# Side-chain edits in a minibinder against a DUF4124 protein

The target is a DUF4124 domain-containing protein from Pseudomonadales.

Target sequence: MRLLLCLLLLPGLAAAEIYRWVDANGQVHFGQRPVAPGAEQVEVRPQVIERDEATRERQERTARFHEARRAEQAQASTVSAERQALRAQECGELRSRLAQIPEGRRYFHSEANGERTYYSDEQLDAARRQLRDRVSERCS

Starting minibinder, 66 residues: QRLTRRERRILIKTLKREIKENKKQKKKVEKMLKAGDGDPGGNTIAIAFYAGQIDANKKALAAAEA

Here is the predicted structure of the unmutated complex.
């Protein structure tokens, strides 16, 4: 006899939720069992939920603001790093070009007909000076 | 010394045209240097001359436009 009553109650308890009903005096009651006619299963929605929702919305606005600021700072850092990398690359290219024209050798330009026109010493000195000036400008 | 408005306008146009032509020639020689065509030292010197001419023309252009 007890096992049949326990079996009938156990399925109900496993699925039990909060019920709301009004007694004969108009007073509201809550319980896990529908102990009166007209007891309705309720979803709990206390006044605290409204304050929690407002708090969540404020926290979400703050999070979005900080995310946007982090994104702006990350972008600024990326642009700065890219500018520095370009300058370093330009510096390396200029130094390599200067190293391609050591003293003690003649240099020439090839003409369309295949003839060679050699640079004068004055032209070489001017080219080296120009490259040194650009290295000083870009590599500092 | 002092340029007329017409002469200043002609100078500005000439400098802009020369900057464009020198930039084009500089790029051509830079491509040759990267490809290993011709004398690398000679190509480096040509690039330096075009770059120097461009810088001089830009300074003159800035003065003419001021």
């Amino acid at each position: 006899m007890r096992l049949l009553l326990c079996l009938l109650l156990l399925p109900g308890l496993a699925a039990a939720e909060i019920y709301r009903w009004v007694d004969a005096n108009g007073q509201v009651h809550f319980g896990q069992r529908p102990v009166a006619p007209g007891a309705e299963q309720v979803e709990v929605r206390p006044q605290v939920i409204e304050r929690d929702e407002a708090t969540r919305e404020r926290q979400e606005r703050t999070a979005r603001f900080h995310e946007a600021r982090r994104a702006e700072q990350a972008q600024a850092s990326t642009v700065s790093a890219e500018r520095q990398a370009l300058r370093a690359q330009e510096c390396g290219e200029l130094r390599s070009r200067l190293a391609q024209i050591p003293e003690g050798r003649r240099y020439f330009h090839s003409e369309a007909n295949g003839e060679r026109t050699y640079y004068s010493d004055e032209q070489l000195d001017a080219a080296r000076r120009q490259l040194r000036d650009r290295v000083s400008e870009r590599c500092s | 010394q002092r340029l007329t408005r017409r002469e200043r306008r002609i100078l500005i146009k000439t400098l802009k045209r020369e900057i464009k032509e020198n930039k084009k020639q500089k790029k051509k020689v830079e491509k040759m240097l990267k490809a290993g065509d011709g004398d690398p030292g000679g190509n480096t010197i040509a690039i330096a001359f075009y770059a120097g001419q461009i810088d001089a023309n830009k300074k003159a252009l800035a003065a003419a436009e001021a």

The site on the target comprises helical residues R97, Q100, Q123, L124, A126, A127 and Q130, strand residue F108, and loop residues I101, R105, R106, Y107 and Y119. All structures and changes in binding described here are predicted, not measured.

Each round makes one edit to the parent sequence, meaning the best binder so far, and is judged against it.

## Round 1: T44K

Q: T44, in the binder's second helix, rests against target R97 and I101 and hydrogen-bonds to Q100. In which direction, if any, does T44K move predicted binding?

A: Downward, and steeply. The variant has no reliable placement on the target. A long, positive lysine probably crowds this spot and is repelled by target R97. The parent sequence keeps T44.

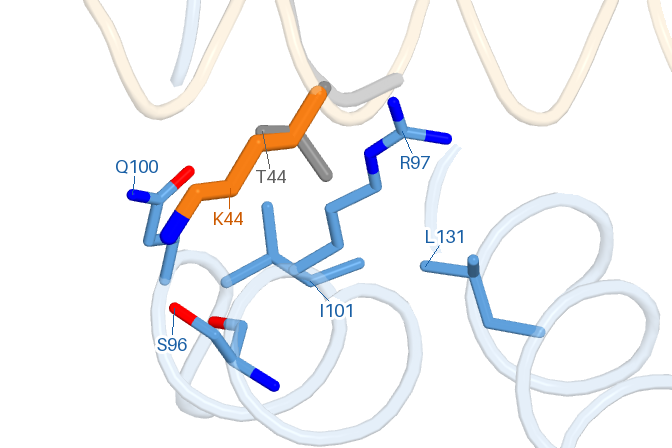
T44K overlaid on the parent's pose near target R97, Q100 and I101, with the old side chain gray, the new one orange and target residues blue. Dashes in these pictures mark polar contacts in a single prediction; the description keeps to bonds found in a majority of the models.

## Round 2: A46V

Q: A46, in the binder's second helix, only grazes target Y119. Can A46V be made without losing predicted binding?

A: No, binding likely drops, so A46 stays. The valine's contacts are uncertain. Its branched side chain suits a helix less well than alanine and needs more room, either of which could explain the loss.

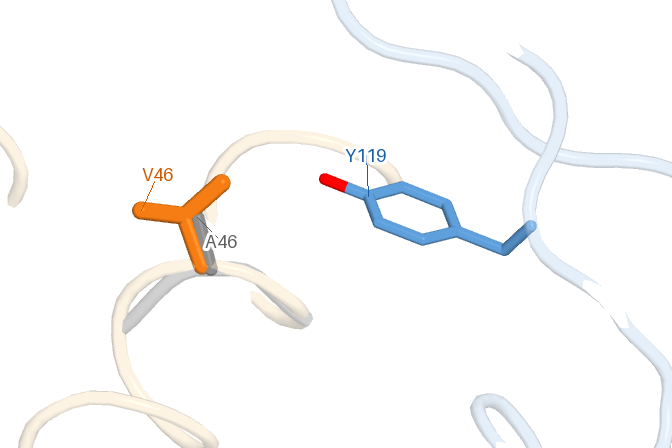
A46V beside target Y119.

## Round 3: E30Q

Q: E30, in the binder's first helix, forms a salt bridge with target R97. Does E30Q leave modelled binding intact?

A: Yes, the prediction is essentially unchanged. The neutral glutamine only brushes R97 and the binder shifts, with its A48 trading contact with target A127 for a backbone hydrogen bond to target Q130. That bond may offset the lost salt bridge. The parent sequence keeps E30.

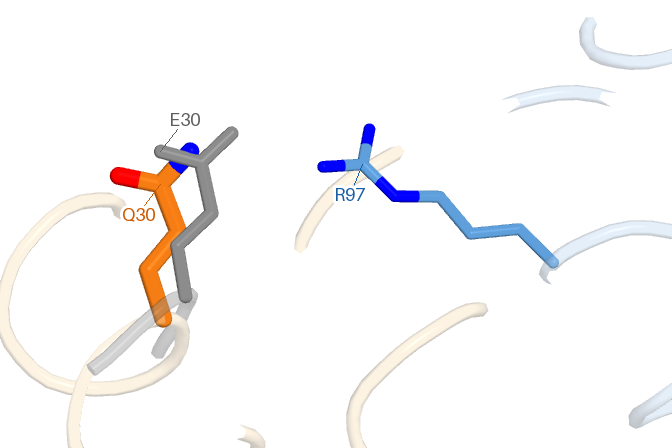
E30Q beside target R97.

## Round 4: G42N

Q: G42, in the binder's second helix, hydrogen-bonds through its backbone to target Y119. Can G42N be regarded as beneficial for predicted binding?

A: Yes, it is predicted to be beneficial, and N42 joins the parent sequence. The asparagine lies against target F108 and hydrogen-bonds to its backbone. Binder D39 gives up those same interactions, and binder T44 loses its hydrogen bond to target Q100. A short amide on a helix may hold the target's strand more effectively than the loop aspartate does.

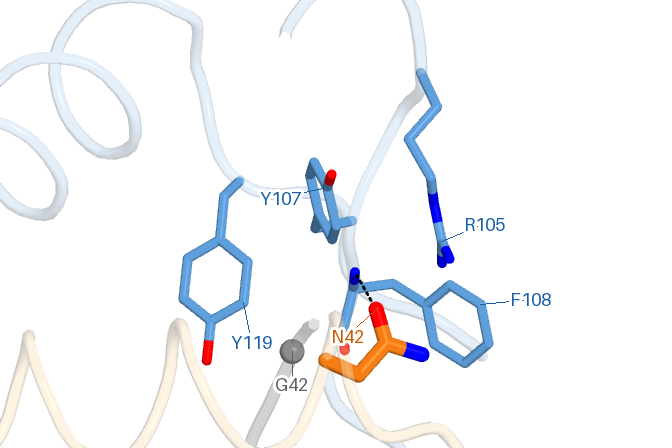
G42N among target R105, Y107, F108 and Y119.

## Round 5: I45Y

Q: I45, in the binder's second helix, nestles among target I101, Y107, Y119, L124 and A127. Which way, if at all, does computed binding move with I45Y?

A: Downward: computed binding deteriorates sharply, and no dependable bound structure emerges. This largely hydrophobic pocket probably lacks room for a tyrosine ring and its hydroxyl. I45 is retained.

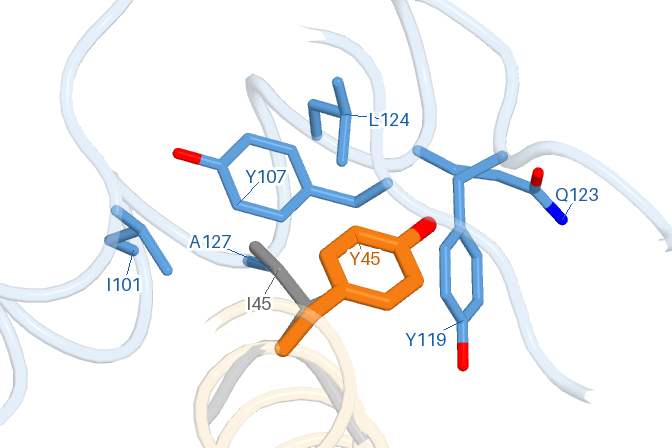
I45Y overlaid on the parent's pose among target I101, Y107, Y119, L124 and A127.

## Round 6: D39W

Q: D39, in the loop between the binder's helices, forms a salt bridge with target R105. Can D39W be introduced at no cost to predicted binding?

A: No, binding is expected to fall greatly, and D39 remains. How the variant would sit is unclear. Tryptophan removes the negative charge that pairs with R105, and its large ring may also disturb the loop.

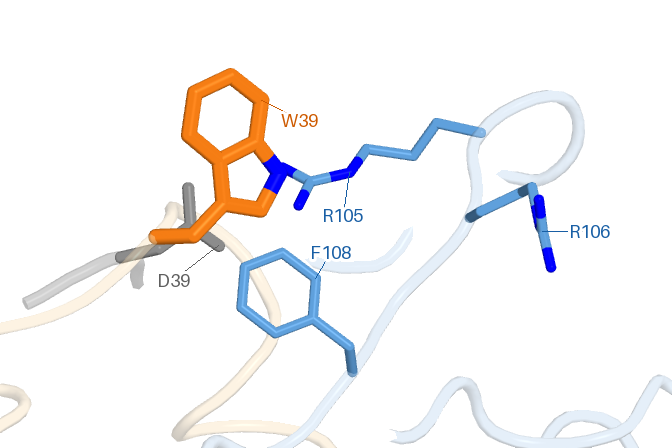
D39W overlaid on the parent's pose near target R105, R106 and F108.

## Round 7: N42M

Q: Binder N42 touches target F108 and hydrogen-bonds to its backbone. Does N42M preserve predicted binding?

A: No, it severely impairs predicted binding, leaving the binder's position unresolved. Methionine is longer and has no amide to pair with the target backbone, which suggests that hydrophobic contact cannot replace this hydrogen bond. The parent sequence keeps N42.

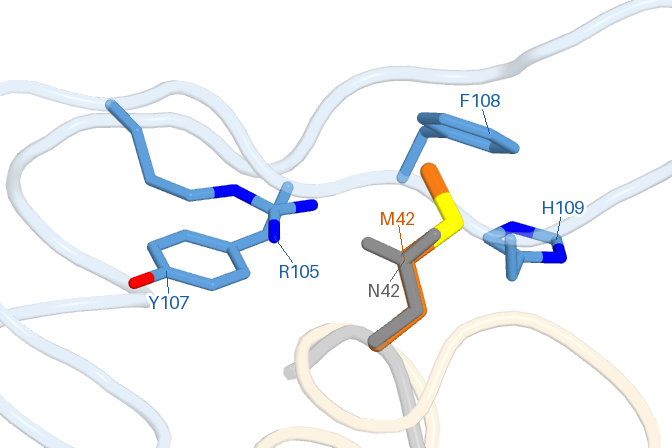
N42M overlaid on the parent's pose near target Y107, F108 and H109.

## Round 8: T44S

Q: Binder T44 now lies against target R97, Q100 and I101. Does T44S count as beneficial for modelled engagement of the target?

A: Yes, modelled binding improves, and S44 is carried forward. Serine keeps only the contact with R97, so the contacts alone do not explain the gain. Taken with the lysine result, it suggests a tight space where a smaller side chain fits more comfortably.

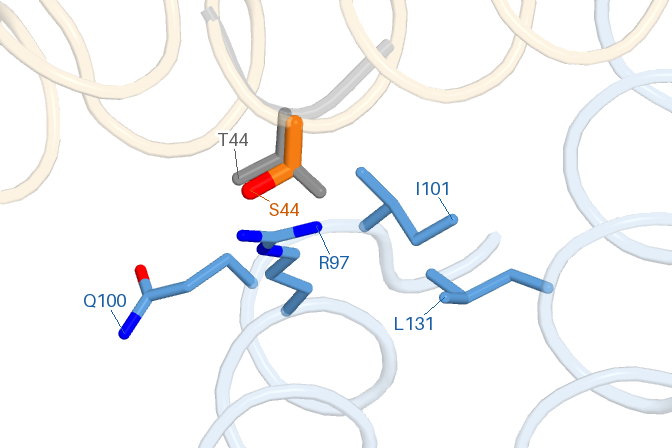
T44S among target R97, Q100, I101 and L131.

## Round 9: G41M

Q: G41, near the start of the binder's second helix, lightly touches target Q100, I101 and Y107. What is the direction of any predicted change in binding with G41M?

A: Downward, by a wide margin, with no trustworthy model of the complex. Glycine has no side chain and probably lets the helix approach the target closely, whereas methionine would wedge the two apart. G41 stays.

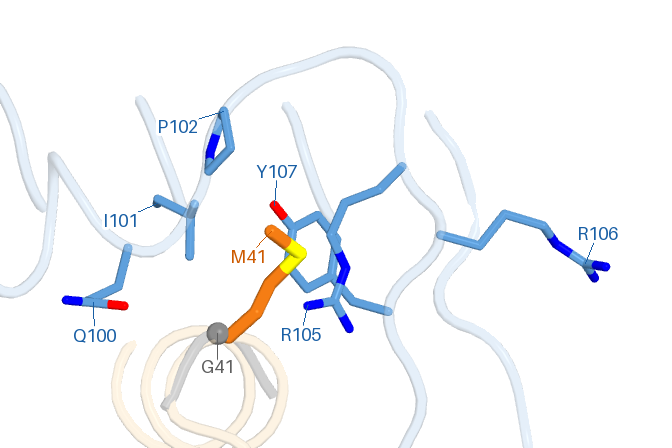
G41M overlaid on the parent's pose near target Q100, I101, R105 and Y107.

## Round 10: I47P

Q: I47, within the binder's second helix, leans on target R97. Can I47P be made without sacrificing predicted binding?

A: No, a large drop is predicted, and I47 is kept. The new contacts cannot be assigned with confidence. Proline lacks the backbone NH needed for helical hydrogen bonding, so the loss may reflect a distorted helix more than a need for isoleucine itself.

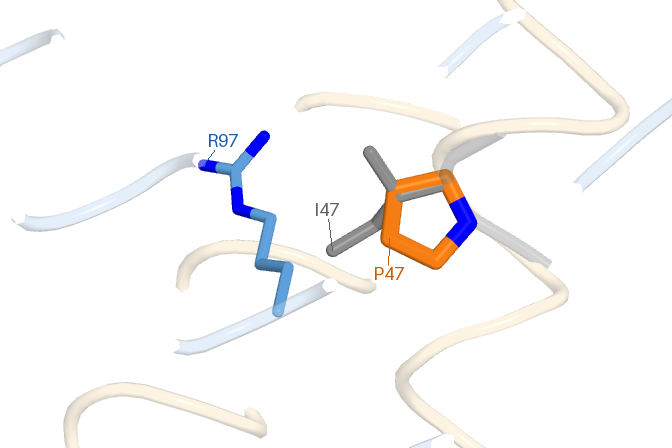
I47P overlaid on the parent's pose beside target R97.

## Round 11: I45R

Q: Binder I45 occupies the pocket lined by target I101, Y107, Y119, L124 and A127. Does I45R leave computed binding intact?

A: No, computed binding is badly impaired, and the variant finds no convincing placement. Arginine would bury a charge among mostly nonpolar groups. Like tyrosine, it is also larger than isoleucine, so size and polarity may both matter. I45 remains.

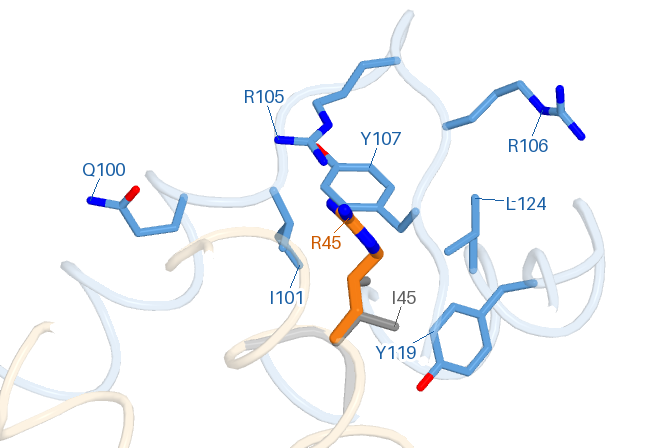
I45R overlaid on the parent's pose among target I101, Y107, Y119 and L124.

## Round 12: L33A

Q: L33, in the binder's first helix, sits against target R97. Can L33A be considered beneficial for predicted binding?

A: No, it is predicted to be detrimental. Alanine makes no lasting contact with the target, and the binder changes position. Leucine probably helps steady the complex by reaching the nonpolar stretch of the arginine side chain. The parent sequence keeps L33.

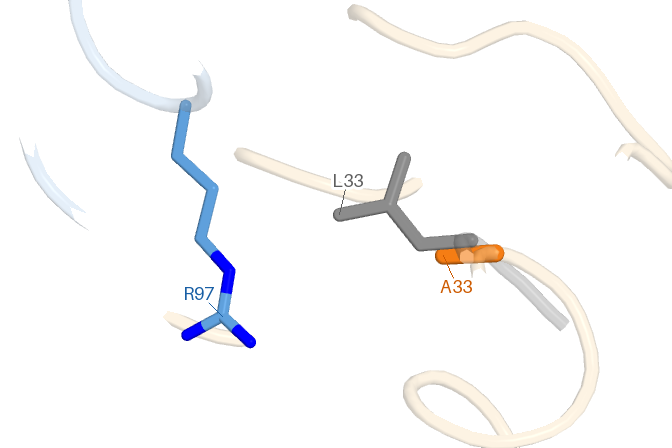
L33A beside target R97.

## Round 13: N43H

Q: N43, in the binder's second helix, has no consistent contact with the target. In which direction, if any, does N43H move modelled binding?

A: In neither: modelled binding stays about the same. Histidine likewise finds no steady partner, so this position probably lies outside the working interface. The edit is not carried forward.

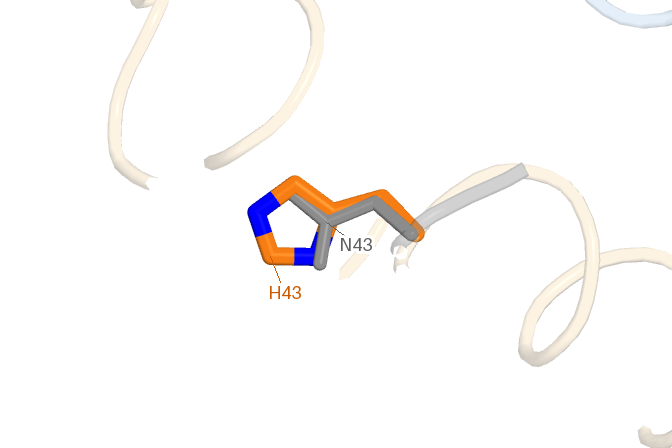
N43H, with no target residue near enough to be drawn.

## Round 14: N42H

Q: Binder N42 rests on target F108 and forms a hydrogen bond with its backbone. Can N42H be introduced without weakening predicted binding?

A: No, binding is expected to drop, so N42 stays. Histidine instead touches target H109 and hydrogen-bonds to target Y119, which apparently does not make up for leaving F108. Asparagine's advantage over glycine, methionine and histidine alike points to the value of that bond to the strand.

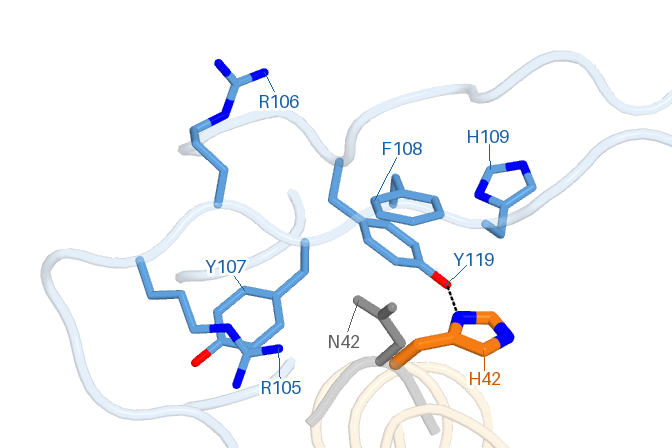
N42H among target Y107, F108, H109 and Y119.

## Round 15: I45Y

Q: With S44 now beside it, binder I45 still contacts target I101, Y107, Y119, L124 and A127. Does I45Y preserve predicted binding in this setting?

A: No, predicted binding again suffers heavily, and the bound arrangement is uncertain. The smaller neighbor does not seem to free enough room for tyrosine, consistent with a limit set by the target's pocket. I45 is retained.

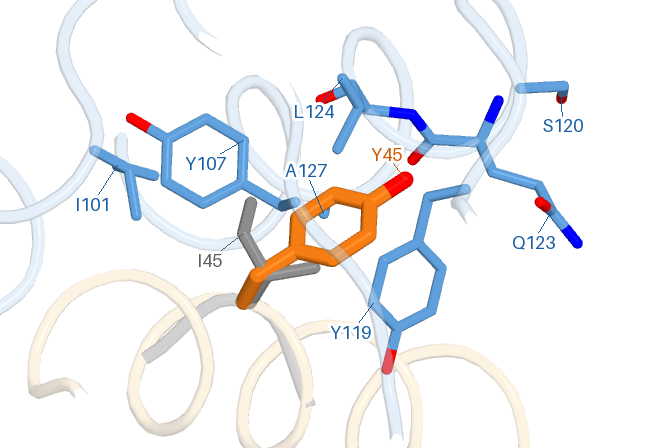
I45Y overlaid on the parent's pose near target I101, Y107, Y119, Q123 and L124.

## Round 16: F49L

Q: F49, in the binder's second helix, lies against target Y119 in the parent sequence. Can F49L be regarded as beneficial for computed binding?

A: Yes, the computed benefit is large, and L49 enters the parent sequence. Leucine keeps the Y119 contact and also meets target Q123 and A127. Phenylalanine reaches those residues in the starting design too, so the gain may come from a better fit of the smaller, more flexible side chain against the target helix.

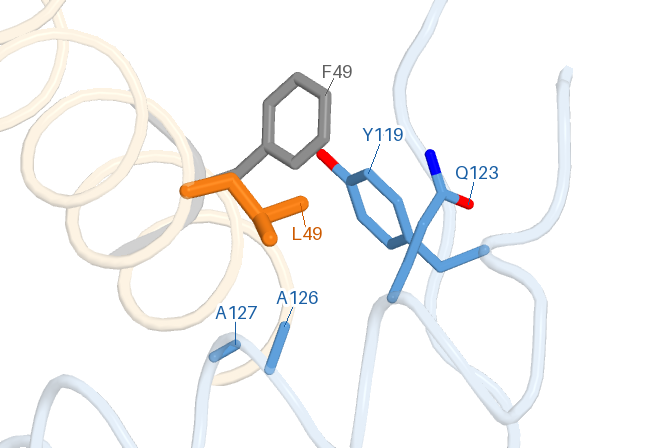
F49L among target Y119, Q123, A126 and A127.

## The resulting design

The best design overall combines G42N, T44S and F49L. It is predicted to bind far better than the start, and its interface is modelled with confidence.

Final sequence: QRLTRRERRILIKTLKREIKENKKQKKKVEKMLKAGDGDPGNNSIAIALYAGQIDANKKALAAAEA

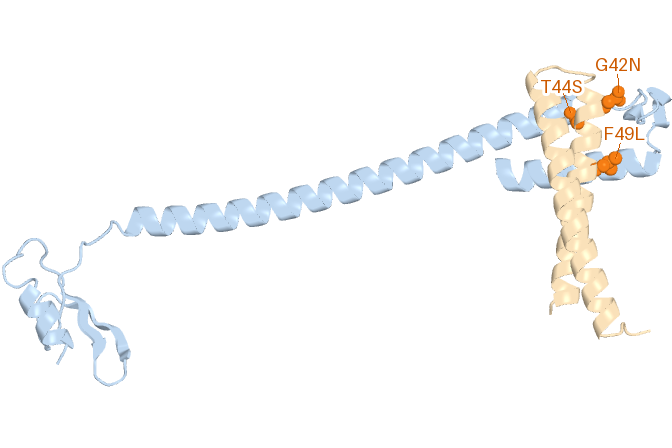
The whole final complex, with the target pale blue, the binder pale orange and the side chains that differ from the start as orange spheres.

## What this target wants from a binder

The predictions favor an interface carried mainly by the binder's second helix. Medium-sized aliphatic side chains suit its hydrophobic center: I45 in the pocket of target I101, Y107, Y119, L124 and A127, and L49 against target Y119, Q123 and A127. Nearby binder positions do best when small, with glycine at 41, serine at 44 and alanine at 46.

Around that center, the predictions favor binder N42 bonding to the backbone of target F108, acidic D39 pairing with target R105, and hydrophobic L33 reaching target R97. Binder positions 30 and 43 each tolerate the polar replacement tried.

The changes to avoid, by these predictions, are added bulk at binder positions 41, 44 and 46, large polar or charged groups at 45, proline within the second helix, and replacements that give up the interactions of L33, D39 or N42.